# Minibinder notes: hemolysin type calcium-binding protein from Streptosporangiales

The binder covers a face of β-strands and connecting loops on the target, where small greasy residues lie beside a group of arginines. The target is a hemolysin type calcium-binding protein from Streptosporangiales, and the binder is a 64-residue helical minibinder. Every structure and every outcome described here was computed; nothing was measured in a laboratory.

Target: MSTRGNDRRSRAAVARRHGLRALTAGAALTGTLLVIAGPAHAATNVGVTAVGALAINAGNLDDDITVSVDVDGSLLVTNPVDVVMPVAPCVAVTANQVDCPSAGVVGISASTGNGDDVLRNQTALRSRADMGAGDDRFKGGPARDTVFGNDGDDTLVGDGGNNDVADGGPNTDTCDAENEVNCEL

Starting design: DEEEEKEDRIDALVKELFGFDADDESQFVPNSPGYDAWYFSRMALEQGASIETILARIRAAKAQ

In the starting model, F40 on the binder's helix 2 sat against target V51, A53, G107, I108 and S109. Around it, binder D36 paired with target R128, E46 with target R126 and R144, and M43 and A44 rested on target V106. Acidic residues on helix 1 reached target R8 and R11, near the target's N-terminus. Each round made its changes on the best design so far, the parent.

## F40Q/M43F

The first round changed two neighbours on helix 2: F40 became glutamine and M43 became phenylalanine. The result was far inferior by the score, so the parent stayed. F40 had covered the greasy centre of the site, and M43 had touched target V106 and R126. The variant gave no reliable model, so its new contacts can't be read. Placing a polar amide where a greasy ring had been probably hurt, though M43F may share the blame.

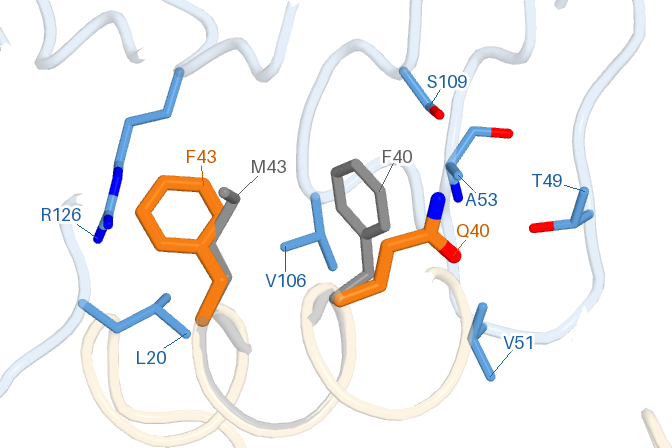
Close-up of F40Q/M43F laid onto the earlier design's pose, with the old side chains gray, the new ones orange, and target residues including V51, A53, V106 and R126 blue. Dashes in these pictures mark polar contacts in a single prediction; the discussion ignores those that don't recur across predictions.

## R9E/D36E

Here R9 on helix 1 became glutamate, and D36 on helix 2 was lengthened to glutamate. The modelled interface improved, and R9E/D36E became the parent. Residue 9 had no steady target contact before or after. E36 kept its hydrogen bond to target S109 but lost the salt bridge to target R128. As the pose shifted, Y35 gained a hydrogen bond to R128 and N31 gained one to target S111, while D8 and D11 let go of the target's N-terminal arginines. These mixed gains and losses don't clearly explain the result.

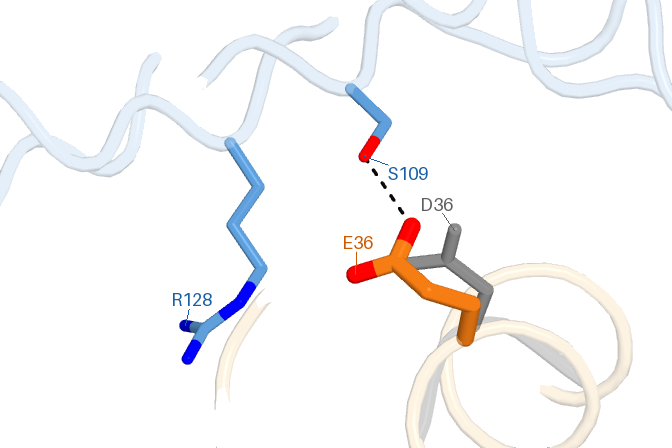
Close-up of D36E beside target S109 and R128.

## N31T/A37S

This round put threonine at N31, in the loop before helix 2, and serine at A37, on that helix. Predicted affinity decreased sharply, and the parent was kept. N31 had hydrogen-bonded to target N57 and S111; T31 touched target T30 instead. The hydrogen bonds from Y35 to target R128 and from E36 to target S109 also disappeared, while S37, like A37, only grazed target V51. The likeliest reading is that the shifted pose gave up too many polar contacts, but the two changes can't be separated.

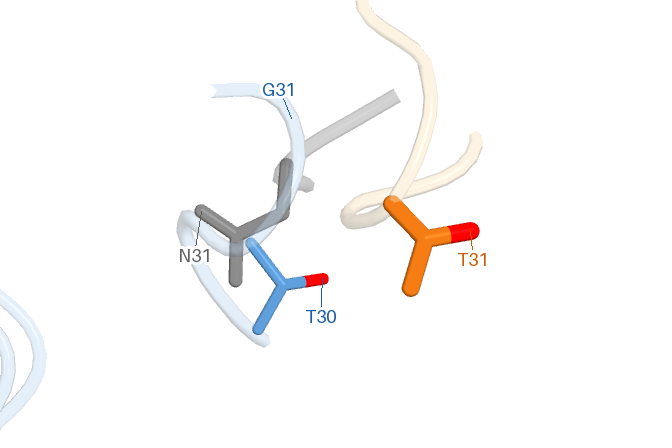
Close-up of N31T, with the old binder laid onto the new pose, near target T30 and G31.

## F40Y/A61S

F40 became tyrosine, and A61, on helix 3 at the edge of the site, became serine. By the score this was much inferior, and the parent did not change. F40 had been against target A53, G107, I108 and S109, whereas A61 made only slight contact with target A50 and V51. No dependable pose came back. Tyrosine keeps the ring but adds a hydroxyl, which may be unwelcome in a greasy spot.

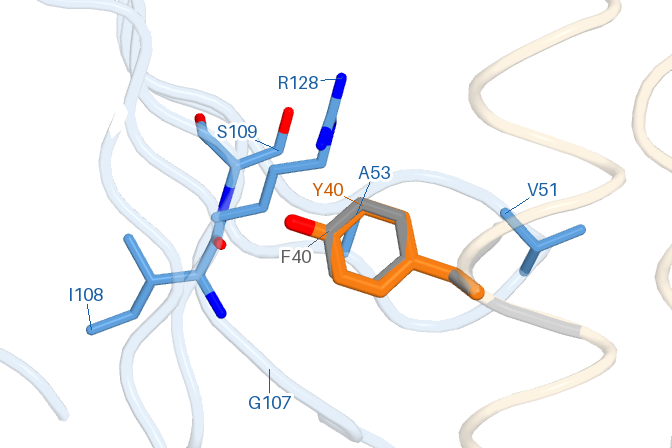
Close-up of F40Y laid onto the earlier design's pose, around target A53, G107, I108 and S109.

## Y35M/Y39F

Two helix 2 tyrosines changed together, Y35 to methionine and Y39 to phenylalanine. The modelled interface deteriorated badly, so the parent stood. Both new side chains still lay against target R128, but the hydrogen bond from Y35 to that arginine was gone, as methionine has no hydroxyl to offer. N31 also lost its hydrogen bonds to target N57 and S111. A new contact between F40 and target V51 did not make up for this.

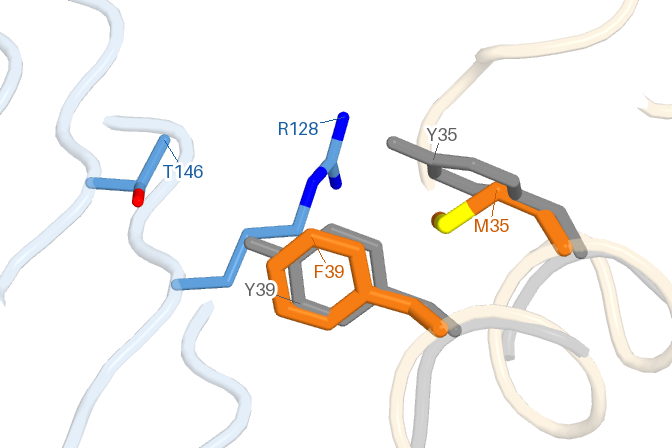
Close-up of Y35M/Y39F near target R128 and T146.

## Y39L/R57K

Leucine replaced Y39 on helix 2, and lysine replaced R57 on helix 3. Predicted affinity fell by a wide margin, leaving the parent in place. L39 still touched target R128, and K57 skimmed target A50, V51 and G104 much as R57 had. E36 even gained a salt bridge with R128, while Y35 lost its hydrogen bond to R128 and N31 its bond to target N57. The contacts alone don't account for so large a drop; the loss of an aromatic ring beside an arginine is one possible cause.

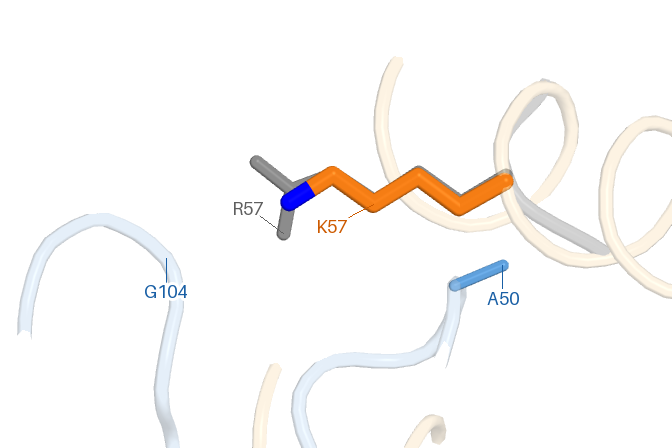
Close-up of R57K, with the old binder laid onto the new pose, near target A50 and G104.

## A37N/S41L

Both changes fell on helix 2, with A37 becoming asparagine and S41 becoming leucine. The variant scored far below the parent, which was retained. Each original residue was small and only brushed target V51. The new pose was too uncertain to interpret, but both replacements are bulkier, and crowding is a plausible cause.

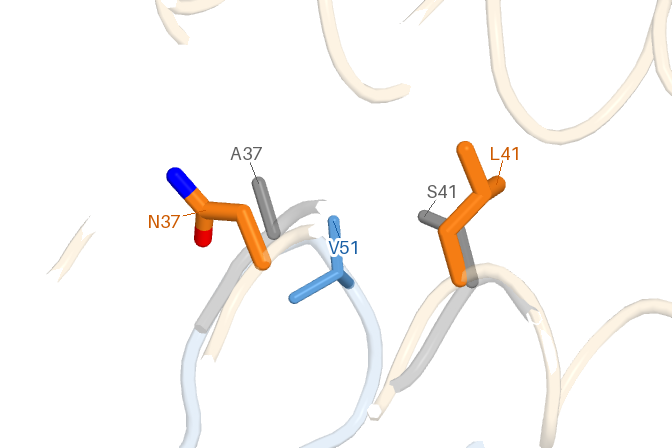
Close-up of A37N/S41L laid onto the earlier design's pose, beside target V51.

## F40Q/M43E

Glutamine was placed at F40 again, this time with glutamate at M43. The modelled interface became much worse, and the parent remained. F40's greasy contacts and M43's hold on target V106 and R126 were both at stake, and no trustworthy arrangement replaced them. A charge at position 43 might have suited R126 but not V106; the pairing leaves that open.

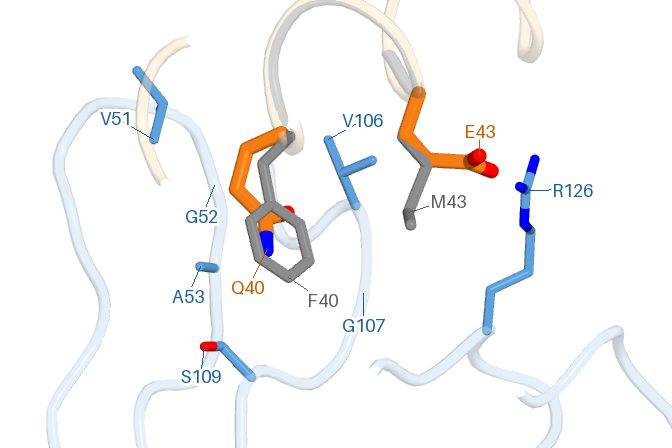
Close-up of F40Q/M43E laid onto the earlier design's pose, near target A53, V106, G107 and R126.

## Y39H/A61R

Y39 was changed to histidine, and A61 on helix 3 to arginine. The outcome was heavily inferior by the score, and the parent held. Y39 had lain against target R128, while A61 was a small residue at the rim near target A50 and V51. The variant's pose could not be trusted. A61R adds bulk and positive charge to a binder facing several arginines, which may have contributed.

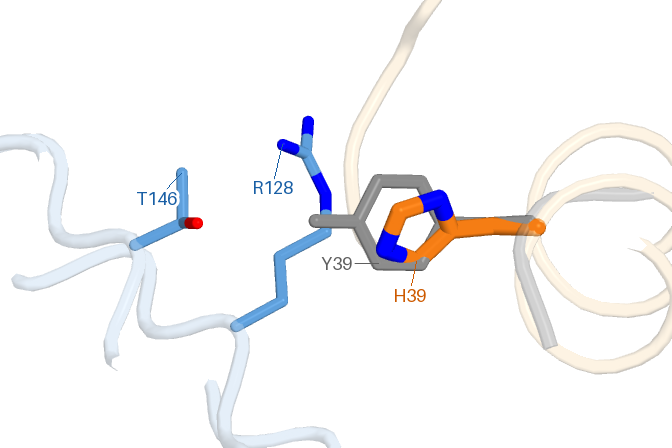
Close-up of Y39H laid onto the earlier design's pose, near target R128 and T146.

## A37Q/F40H

Glutamine went in at A37 and histidine at F40, one turn apart on helix 2. Predicted affinity dropped steeply, and the parent was unchanged. A37 had only grazed target V51, but F40 had filled the space over A53, G107, I108 and S109. No firm model emerged. Histidine is aromatic but more polar than phenylalanine, a likely poor match for that surface.

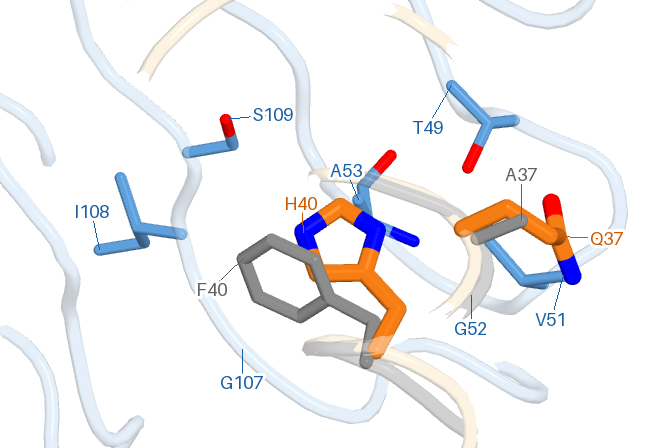
Close-up of A37Q/F40H laid onto the earlier design's pose, around target V51, A53, G107 and I108.

## D8R/N31G

D8 on helix 1 became arginine, and N31 in the loop became glycine. The result was superior by the score, and D8R/N31G joined the earlier changes in a new parent. Residue 8 touched nothing steadily on the target in either model. N31's hydrogen bonds to target N57 and S111 vanished with its side chain, so they were evidently dispensable in this combination. E36 regained a salt bridge with target R128 as Y35 lost its hydrogen bond there. That charge pairing may have helped, though it can't be credited to either change.

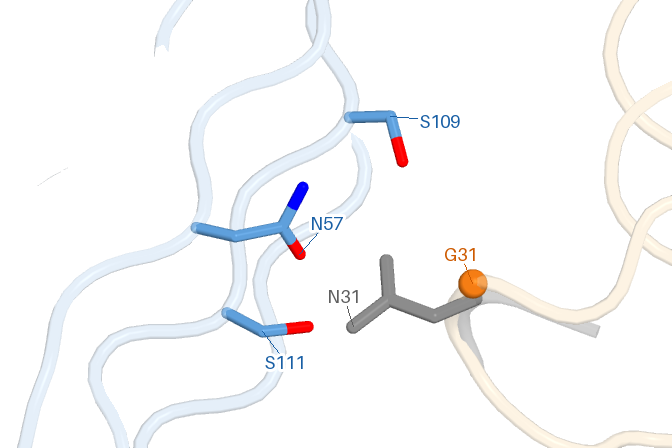
Close-up of N31G near target N57, S109 and S111.

## E36L/E46D

Two helix 2 acids changed: E36 became leucine, and E46 was shortened to aspartate. The modelled interface deteriorated greatly, so the parent carried on. E36 had bonded to target S109 and R128, and E46 had bridged target R126 and R144. The new pose was not reliable. Leucine removes a negative charge facing an arginine, and aspartate keeps the charge on a shorter arm; either could have hurt.

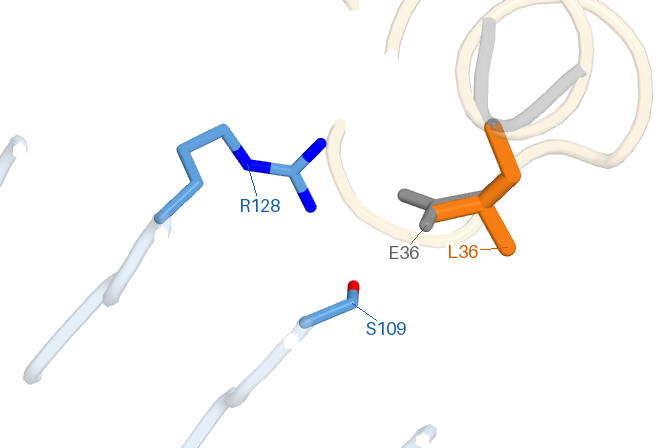
Close-up of E36L laid onto the earlier design's pose, beside target S109 and R128.

## F40Y/I51V

Tyrosine returned to F40, now with valine at I51 on helix 3. This was again far inferior by the score, and the parent stayed. I51 had no steady target contact, while F40 now also touched target V106. Although the new contacts can't be read, suspicion falls on the added hydroxyl.

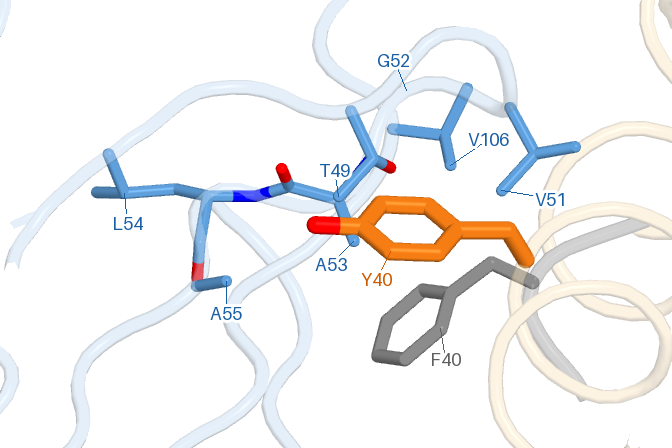
Close-up of F40Y laid onto the earlier design's pose, near target V51, A53 and V106.

## F40M/I58L

Methionine replaced F40, and leucine replaced I58 on helix 3. Predicted affinity decreased severely, with no change of parent. I58 had only grazed target V51. Methionine is greasy but lacks a ring, so greasiness alone may not be enough at position 40. No confident model was available to check this.

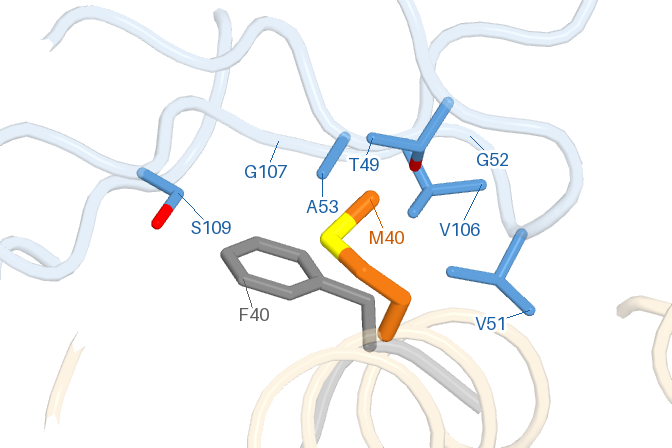
Close-up of F40M laid onto the earlier design's pose, near target A53, V106 and G107.

## Y39S/A44E

Y39 became serine and A44 became glutamate, both on helix 2. The modelled interface worsened drastically, and the parent was kept. Y39 had covered target R128, and A44 had rested on target V106. The pose was unclear, but serine is much smaller than tyrosine, and glutamate brings a charge to a greasy valine.

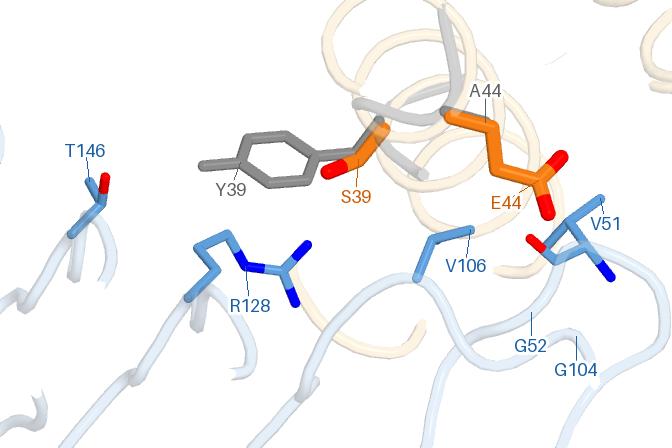
Close-up of Y39S/A44E laid onto the earlier design's pose, near target V106, R128 and T146.

## F40M/I58F

Methionine was tried at F40 once more, with phenylalanine at I58. The variant was inferior by a large margin, so the parent remained. As before, F40 had the broad contact and I58 a marginal one. No usable pose resulted, and the missing ring at position 40 is again a reasonable suspect.

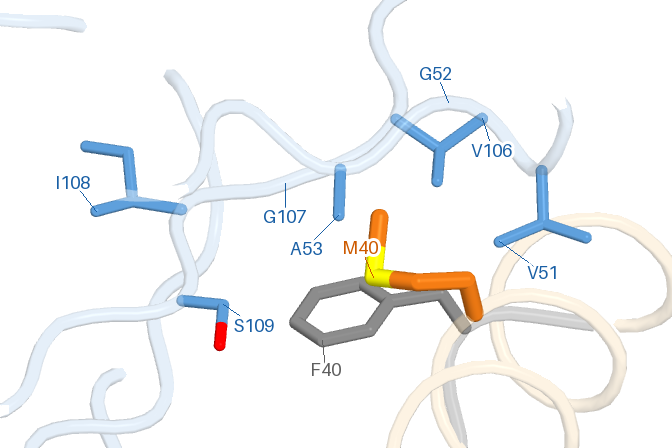
Close-up of F40M laid onto the earlier design's pose, near target A53, V106, G107 and I108.

## F40Y/E46K

The last round paired tyrosine at F40 with lysine at E46. Predicted affinity decreased strongly, and the parent was not replaced. E46 had bridged target R126 and R144; lysine reverses that charge and would be expected to repel them. With F40 altered too and no settled pose, the harm can't be divided.

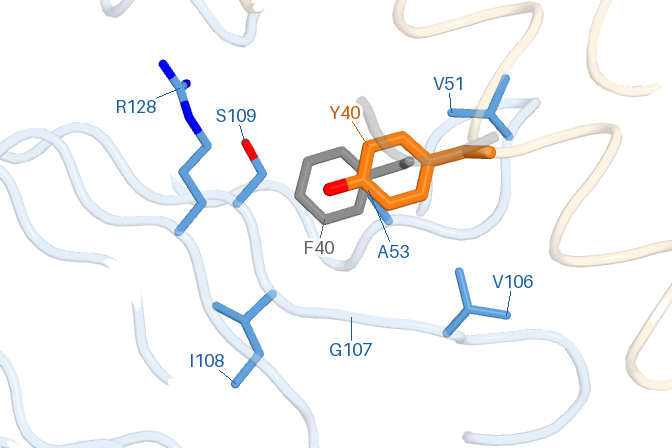
Close-up of F40Y near target A53, V106, G107, I108 and R128.

## The final design

The best design carried D8R, R9E, N31G and D36E, and was far superior to the start by the score.

Final design: DEEEEKEREIDALVKELFGFDADDESQFVPGSPGYEAWYFSRMALEQGASIETILARIRAAKAQ

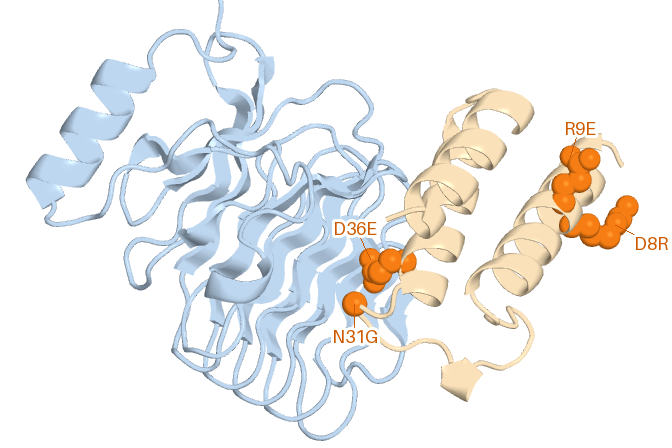
The whole final complex, with the target pale blue, the binder pale orange, and the side chains that differ from the start shown as orange spheres.

## What this target wants from a binder

The predictions favor a phenylalanine at position 40, over target A53, V106, G107, I108 and S109. Glutamine, tyrosine, histidine and methionine all did badly there, though never tested alone.

Around it, they favor negative charge facing the target's arginines: E36 toward R128, and E46 toward R126 and R144. Tyrosines at 35 and 39 suit R128; every replacement tried fared much worse, always alongside another change. M43 and A44 belong against V106, and small residues at 37 and 41 seem safest near V51.

The loop at 31 tolerated glycine but not threonine, each in company, so its hydrogen bonds look optional. The gains at positions 8 and 9 came without direct contacts and remain unexplained. Best avoided are polar or ringless side chains at 40, lost or reversed charge at 36 and 46, and added bulk where the helix runs close to the target.